# Side-chain replacements in a minibinder against a Kocuria NERD domain-containing protein

The target, a NERD domain-containing protein from Kocuria (possibly a single domain of it): MRWDDLFADMEAQLAAERYRGVEMEAAELTRAETAEALLEDRFGAHLGSPARISLRGGRGLDGFVASAGAGWVVLEEQGHETLVPLAAVDWIEGLGVRRQSPEHRRRLGLPHAMRALATARAAVQLHLTSGPSVVLEGTIDRAGRDHLDLALHPSDEYRRRRSVRSIRTVPYGAVACVVAQNVGDGPDSV

The starting binder, 66 residues long: SSYSLLEYARIYREHPLTFILALPEAILRASADDDDEDELNDEQLEIFAYYIRLMNRILAEEEAAQ

A model of the two together, with the target as the first chain:
């Protein structure tokens, strides 16, 4: 599929879903299929919609649903994207009840999302569930089935010249969210 | 109705996680391998990495021109 077709199709589907969503939500609720709904399918049905998410560790997000997949969602907040593992979510406010059909569900889960970030050499802030101020800044060197290795960036002011590098191994269960840095602005852009 | 490579690079800059996470899914679906595999093989990962490097190169060239 071409990239422009993909993005244009997503925008058209979001517009159509908003127009049709009230009728479909009512029909789905009267059929009483709520007991089998997966949270990821509800996010997938509400691309472009606002949501507030509370994360383990006390951090909150307030943004628009940009994409969703198996075990994860991406929110957009004022020009920044944040990847959220669904297992890190305490609660969500503003998410509608309609669900995406399983056949339209994205196939790649959280470990593969992390592997994509590692392959892309994305510069990230990794927020941990241990507290709202516990943040690691770096590049994902590799991603395994249940953990990632983050190569920490030196601080701007004095550590870039000393080439001090540290690796942190982080299990996915300790990740509250992953905040993307601006592309091409990171200290490790190569 | 098609986006240029420069327009894709600007989308990548503005929506990096959406772009990075959508591309592997598109590569997976474009491959006609219906073996119930839910991950990219080494060749598909190289295609993904190539496009990311291309996006970064285009953005670096645009920034250097201005």
């Amino acid at each position: 599929m071409r990239w422009d077709d993909l993005f244009a199709d997503m925008e058209a589907q979001l517009a159509a879903e908003r127009y049709r969503g009230v009728e479909m939500e009512a029909a789905e609720l009267t059929r009483a299929e709520t007991a089998e709904a997966l949270l990821e399918d509800r996010f997938g049905a509400h691309l472009g919609s606002p949501a507030r998410i509370s994360l383990r560790g006390g951090r909150g997000l307030d943004g628009f649903v940009a994409s969703a997949g198996a075990g994860w969602v991406v929110l957009e907040e004022q020009g920044h994207e944040t990847l959220v593992p669904l297992a890190a979510v305490d609660w969500i406010e503003g998410l509608g009840v309609r669900r995406q059909s399983p056949e339209h569900r994205r196939r790649l889960g959280l470990p593969h999302a992390m592997r994509a970030l590692a392959t892309a050499r994305a510069a990230v802030q990794l927020h941990l569930t241990s507290g709202p101020s516990v943040v690691l800044e770096g590049t994902i060197d590799r991603a395994g089935r249940d953990h990632l290795d983050l190569a920490l960036h030196p601080s701007d002011e004095y550590r870039r010249r000393r080439s001090v590098r540290s690796i942190r191994t982080v299990p996915y269960g300790a990740v509250a969210c992953v905040v993307a840095q601006n592309v091409g602005d990171g200290p490790d852009s190569v | 109705s098609s986006y240029s490579l420069l327009e894709y690079a600007r989308i990548y800059r503005e929506h990096p996680l959406t772009f990075i996470l959508a591309l592997p899914e598109a590569i997976l679906r474009a491959s006609a391998d219906d073996d119930d595999e839910d991950e990219l093989n080494d060749e598909q990962l190289e295609i993904f990495a190539y496009y990311i490097r291309l996006m970064n190169r285009i953005l670096a060239e645009e920034e250097a021109a201005q």

The site combines a largely hydrophobic surface with a basic edge. Target strands supply Trp72, Val74, Glu81, Leu83 and Ala180, a helix contributes residues from His112 to Ala120, and a loop carries Arg105, Arg106, Arg107 and Leu108. The binder meets them mainly with helices 2 and 3 and the acidic loop between them.

All structures and effects on binding here are computed predictions, plausible but not measured. Each variant is compared with the parent sequence, the best binder design up to that point.

## Tyr3 to Phe

Does Tyr3 to Phe make the binder–target association less stable? No, predicted stability is about the same. Neither ring keeps a steady contact with the target from this N-terminal loop, so the lost hydroxyl probably has little to do. Tyr3 stays.

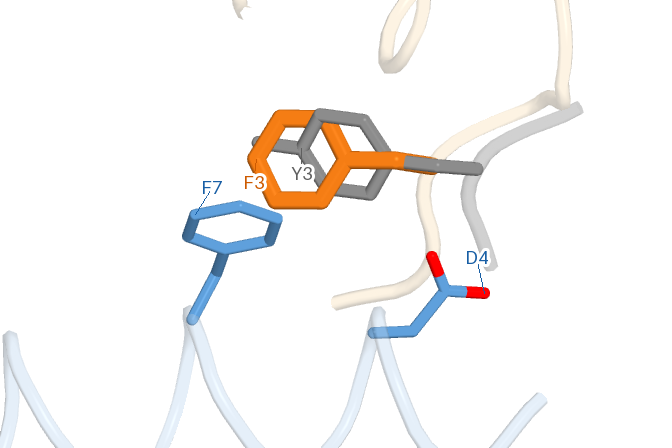
Tyr3 to Phe, with the old side chain in gray, the new one in orange, and target Asp4 and Phe7 in blue. Throughout, dashed lines are the polar contacts of just the one model drawn; the text follows the consensus of the predictions, so the two can differ.

## Asp36 to Gly

Does Asp36 to Gly bring about stronger binding than that of the parent sequence? Yes, stronger binding is predicted. Either residue only grazes target Arg107, but the surrounding contacts change. Binder Asp34 gains a salt bridge to Arg107, binder Asp38 settles against it, and binder Glu37 loses its backbone hydrogen bond to it. Binder Glu25 also comes to rest on target Leu108. Glycine's flexibility may let the acidic loop fit the arginine better. Gly36 is carried forward.

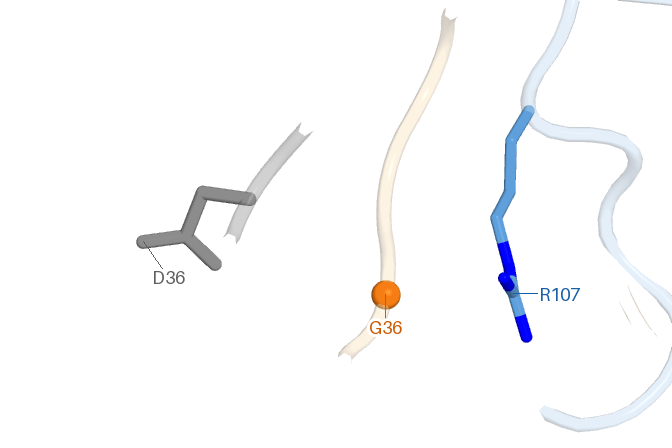
Asp36 to Gly beside target Arg107, with the old binder laid onto the new pose.

## Glu25 to Arg

Does binding get worse or better with Glu25 to Arg? Worse, most likely. From helix 2, the glutamate lies against target Arg106 and Leu108 and hydrogen-bonds to the backbone of Arg107 and Leu108. Arginine keeps only the Arg106 contact, and binder Leu28 and Arg29 also lose their hold on that loop, although binder Pro24 and Leu45 gain packing. A positive side chain that cannot accept backbone hydrogen bonds probably suits this basic loop poorly. Glu25 stays.

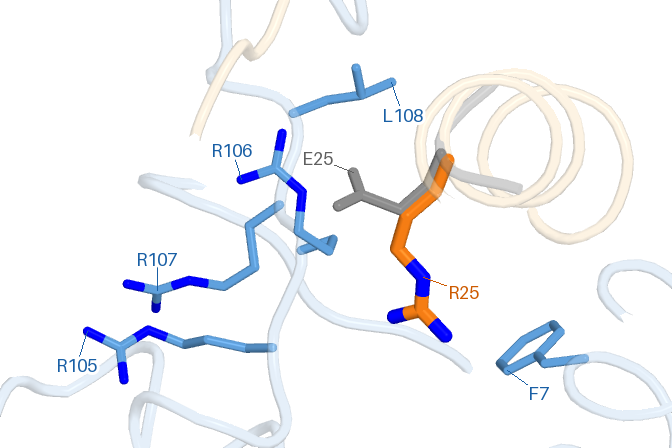
Glu25 to Arg with target Arg105, Arg106, Arg107 and Leu108.

## Tyr12 to Met

Does the Tyr12 to Met variant retain, exceed or fall short of the binding of the parent sequence? It is predicted to fall short. The tyrosine in helix 1 rests against target Val183, which methionine only brushes. A broad, rigid ring may cover the valine better than a flexible chain does. Tyr12 is kept.

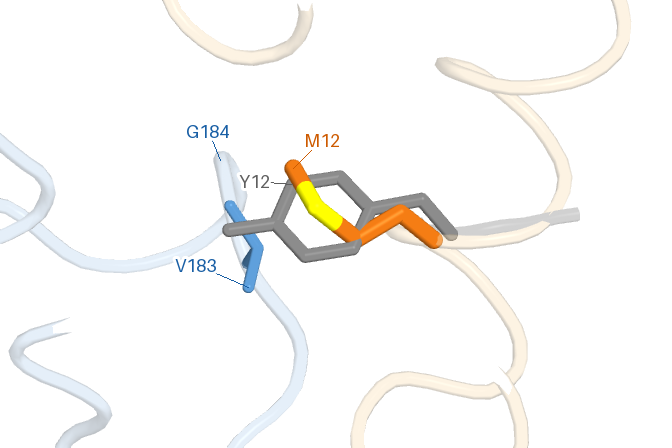
Tyr12 to Met with target Val183 and Gly184.

## Leu28 to Gln

Would Leu28 to Gln make the binder better? Probably not; it looks worse in the model. This helix 2 leucine nestles against target Arg107 and Leu108, whereas glutamine scarcely reaches Arg107. The pose shifts, and binder Arg29, Asp38 and Leu45 lose contacts with target Arg105, Arg107 and Arg115, respectively. Even this charged loop seems to need a nonpolar partner. Leu28 remains.

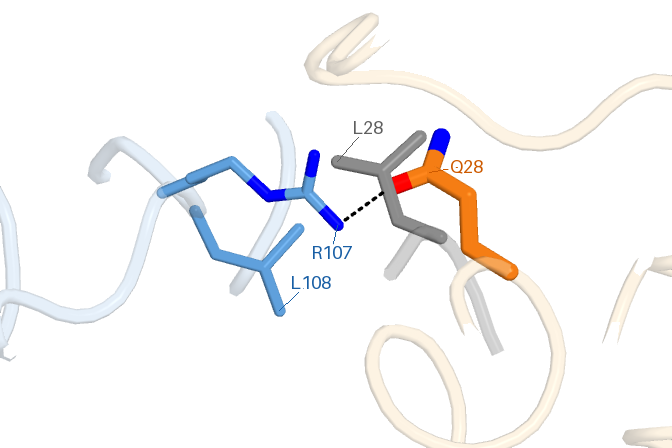
Leu28 to Gln with target Arg107 and Leu108.

## Tyr51 to Gln

How does Tyr51 to Gln change affinity for the target? It is predicted to raise it. Neither residue makes a lasting target contact from this position in helix 3. The pose shifts, however, and binder Glu25 gains a salt bridge to target Arg107, so the benefit may be indirect. Gln51 joins the parent sequence.

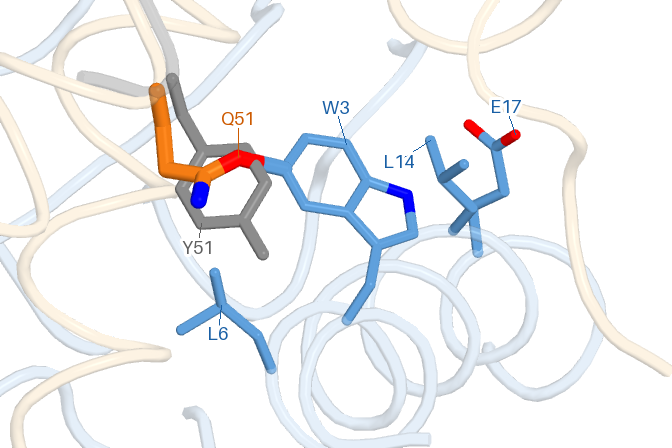
Tyr51 to Gln with target Trp3, Leu6, Leu14 and Glu17.

## Leu5 to Asp and Leu45 to Trp

Do Leu5 to Asp and Leu45 to Trp together make the association less stable? No, the modelled association becomes more stable. Position 5, in helix 1, has no steady target contact before or after. In helix 3, Leu45 only skims target Arg115 and Thr119, while tryptophan lies against His112, Arg115 and Ala116 of that target helix. Binder Leu21 also gains contact with target Leu83, and binder Glu37 and Leu40 form backbone hydrogen bonds to target Arg107 and His112, respectively.

The large indole plausibly covers surface that leucine cannot reach, but neither replacement is tested alone. Both are carried forward.

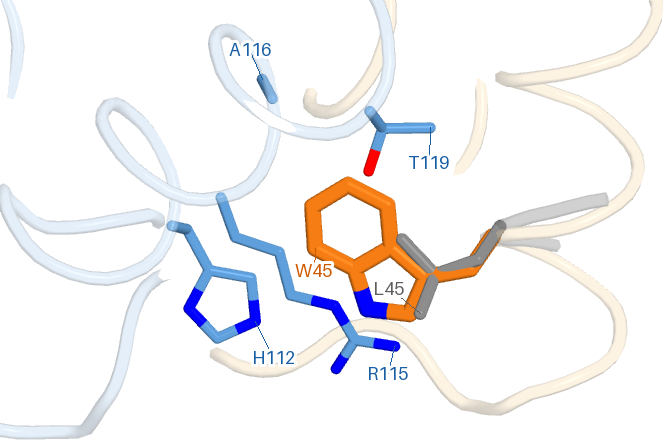
Leu45 to Trp with target His112, Arg115, Ala116 and Thr119.

## Arg13 to Lys

Does Arg13 to Lys bring about stronger binding? No; predicted binding matches that of the parent sequence. Both side chains are positive and make only glancing contact with target Val183 from helix 1, so little changes. Arg13 stays.

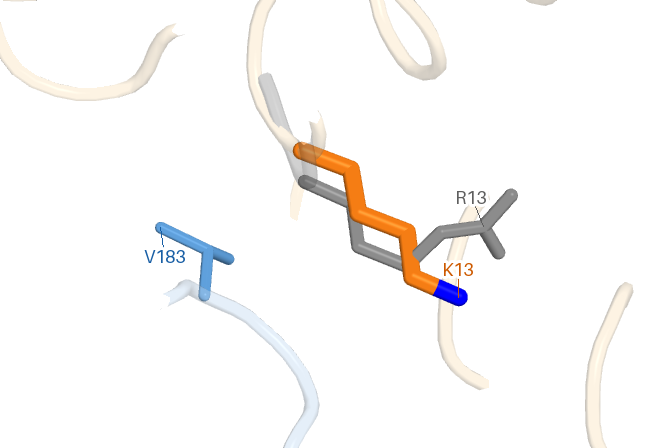
Arg13 to Lys with target Val183.

## Leu17 to Lys

Is binding worse or better with Leu17 to Lys? Worse, the prediction suggests. From helix 2, leucine sits among target Val74, Glu81, Thr82, Leu83 and Ala180. Lysine preserves the backbone hydrogen bond to Glu81 but loses Val74 and Thr82. Placing a charge on this mostly nonpolar patch is probably costly, even with a glutamate nearby. Leu17 is kept.

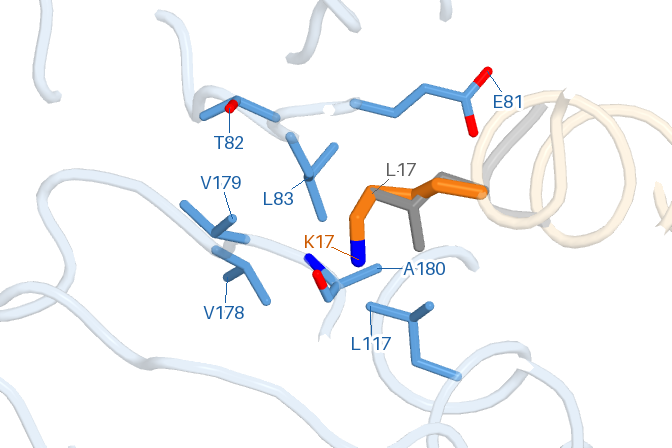
Leu17 to Lys with target Glu81, Thr82, Leu83 and Ala180.

## Ile52 to Phe

Does the Ile52 to Phe variant retain, exceed or fall short of the binding of the parent sequence? Its computed binding falls short. Both residues meet target Ala120 from helix 3, so the contacts do not explain the loss. The larger, flat ring may fit less comfortably. Ile52 remains.

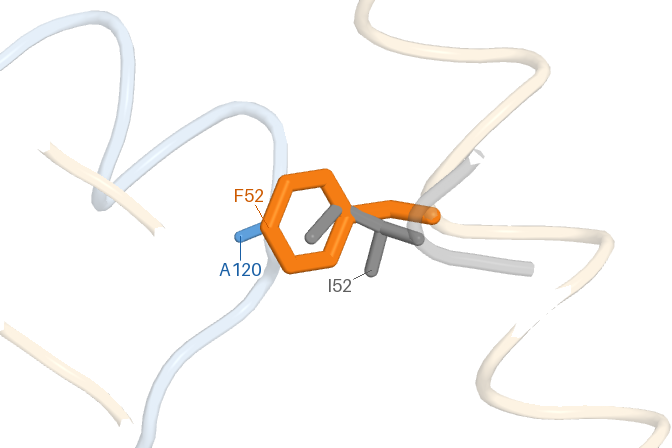
Ile52 to Phe with target Ala120.

## Leu21 to Glu and Arg29 to Ala

Would Leu21 to Glu with Arg29 to Ala make the binder better? Probably not; the prediction looks unchanged. Both positions lie in helix 2. Glu21 keeps leucine's contacts with target Trp72 and Ala113 but loses Leu83. Ala29 gives up a hydrogen bond to the backbone of target Arg105, while removing a positive charge close to target Arg107. Reduced repulsion might offset the lost contacts, though the effects cannot be separated. Neither replacement is kept.

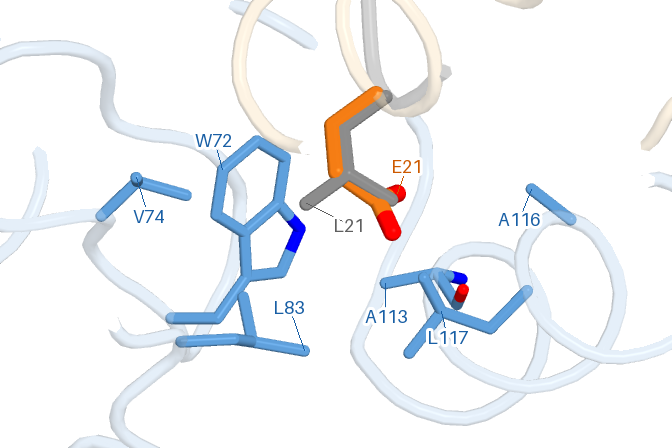
Leu21 to Glu with target Trp72, Leu83 and Ala113.

## Asp38 to Leu

How does Asp38 to Leu change affinity? It leaves the expected affinity about the same. Either loop residue leans on target Arg107, which suggests that this contact does not require a negative charge. Asp38 stays.

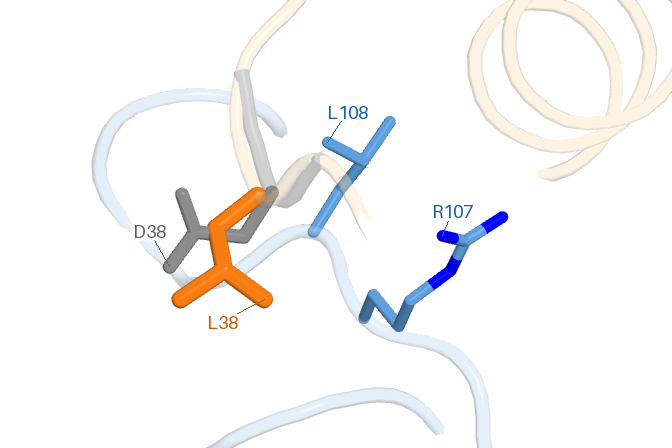
Asp38 to Leu with target Arg107 and Leu108.

## Leu17 to Ile

Does Leu17 to Ile make the association less stable? No, modelled stability is about the same. Isoleucine loses target Thr82 but keeps Val74, Glu81, Leu83 and Ala180, along with the backbone hydrogen bond. Set beside the lysine variant, this suggests that hydrophobic character matters more here than exact branching. Leu17 remains.

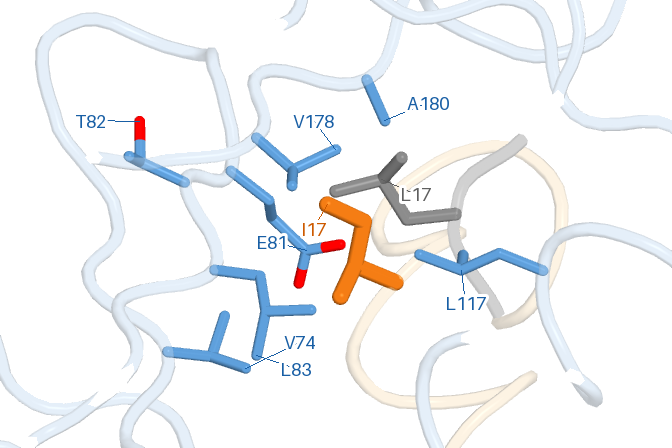
Leu17 to Ile with target Val74, Glu81, Thr82, Leu83 and Ala180.

## Ala22 to Leu

Does Ala22 to Leu bring about stronger binding? No; computed binding matches that of the parent sequence. Alanine in helix 2 hardly reaches target Arg106, while leucine presses against both it and target Ser67. The pose shifts: binder Thr18 gains a hydrogen bond to Ser67, and binder Glu37 loses its backbone bond to target Arg107. Gains and losses may cancel. Ala22 is kept.

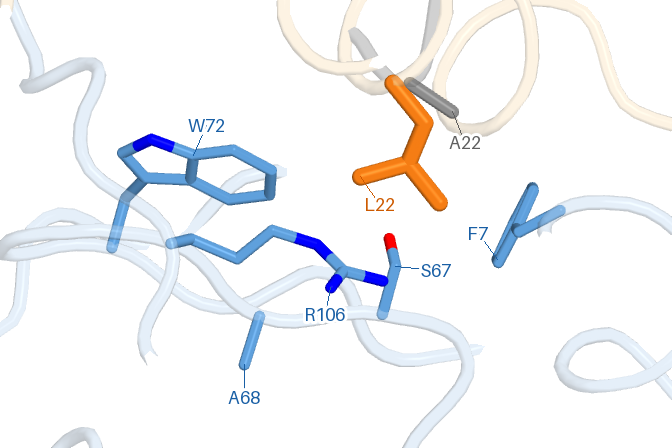
Ala22 to Leu with target Ser67, Trp72 and Arg106, the old binder laid onto the new pose.

## Asp38 to Thr

Does binding get worse or better with Asp38 to Thr? Most likely neither, according to the model. Aspartate's packing against target Arg107 gives way to faint contacts with target Arg107, Leu108 and His112. This loop side chain apparently contributes little. Asp38 stays.

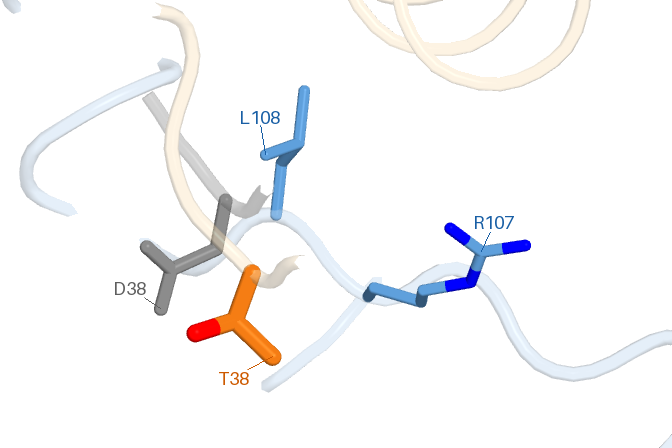
Asp38 to Thr with target Arg107 and Leu108.

## Asp38 to Trp and Ile52 to Lys

Does the variant with Asp38 to Trp and Ile52 to Lys retain, exceed or fall short of the binding of the parent sequence? It is predicted to fall far short. Trp38 still meets target Arg107, and Lys52 still meets target Ala120. Target Leu117 trades its contact with binder Ile20 for binder Leu17 and Leu21, which hardly explains so large a drop.

Position 38 tolerates leucine and threonine, so a charge beside the nonpolar Ala120 is the likelier cause, but the bulky tryptophan cannot be ruled out. Neither replacement is kept.

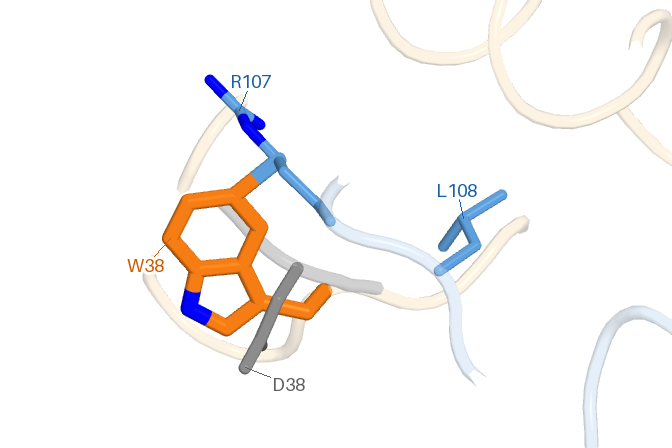
Asp38 to Trp with target Arg107 and Leu108.

## Glu14 to Arg

Would Glu14 to Arg make the binder better? Probably, yes; predicted binding improves. Neither residue holds a target contact from this helix 1 position, so the contacts offer no explanation. The charge reversal might act through longer-range electrostatics or the binder's own fold. Arg14 is carried forward.

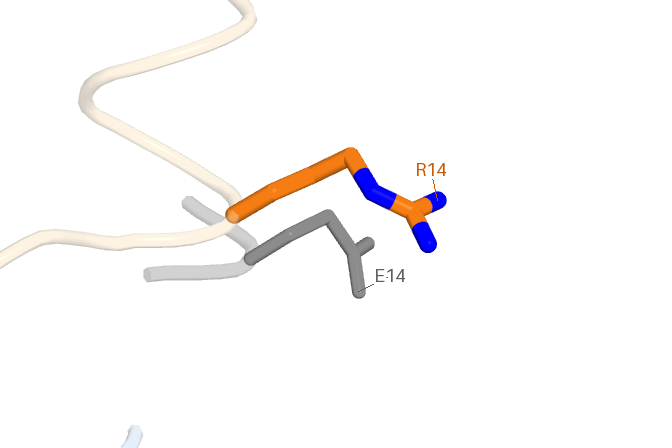
Glu14 to Arg, with no target residue close enough to be drawn.

## Arg13 to Lys beside Arg14

How does Arg13 to Lys change affinity now that its neighbor is arginine? It is predicted to leave it unchanged. Arg13 has no steady target contact in this parent sequence, and lysine only grazes target Val183 and Asp185, presumably too lightly to matter. Arg13 remains.

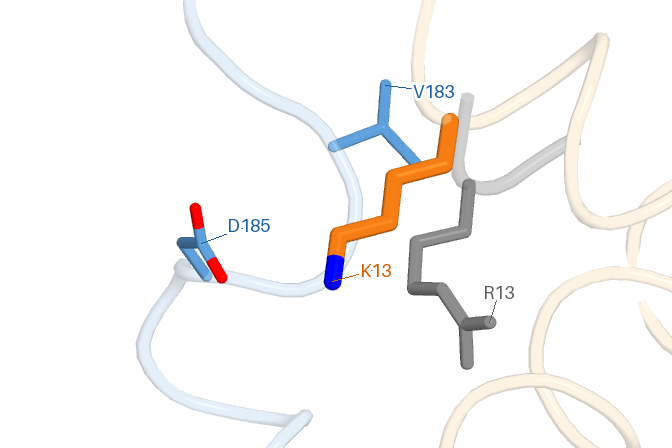
Arg13 to Lys with target Val183 and Asp185.

## The resulting design and what the target favors

The best design overall: SSYSDLEYARIYRRHPLTFILALPEAILRASADDDGEDELNDEQWEIFAYQIRLMNRILAEEEAAQ

It carries Leu5 to Asp, Glu14 to Arg, Asp36 to Gly, Leu45 to Trp and Tyr51 to Gln. Its predicted binding is far better than that of the starting binder, and its interface is modelled with confidence.

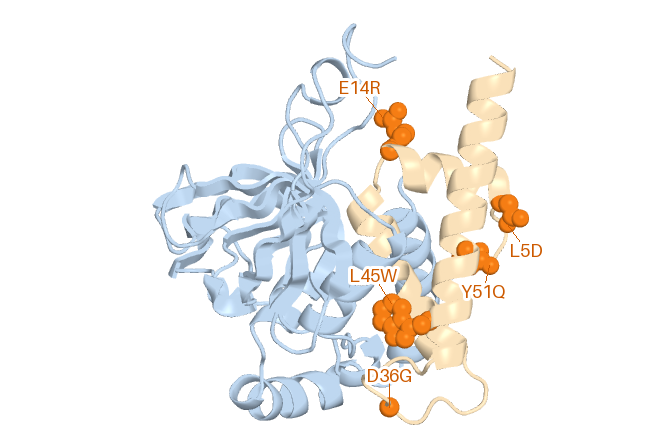
The whole final complex, with the target pale blue, the binder pale orange, and side chains that differ from the start as orange spheres.

On the target's strands, the predictions favor leucine or isoleucine at binder position 17, with its backbone and binder Thr18 hydrogen-bonding to target Glu81. Along the target helix, they favor hydrophobic cover from binder Ile20, Trp45, Phe48 and Ile52, although Ile20 and Phe48 are never varied and Trp45 is tested only with Asp5.

At the target's basic loop, they favor an acidic hydrogen-bond acceptor at binder position 25, a nonpolar side chain at 28, and glycine at 36, which accompanies a salt bridge from binder Asp34 to target Arg107. Binder positions 13, 22 and 38 tolerate the single replacements tried, while Arg14 and Gln51 appear to help without direct contact.

The predictions argue against lysine at binder position 17, arginine at 25, glutamine at 28, methionine at 12 and phenylalanine at 52, and most strongly against pairing Trp38 with Lys52.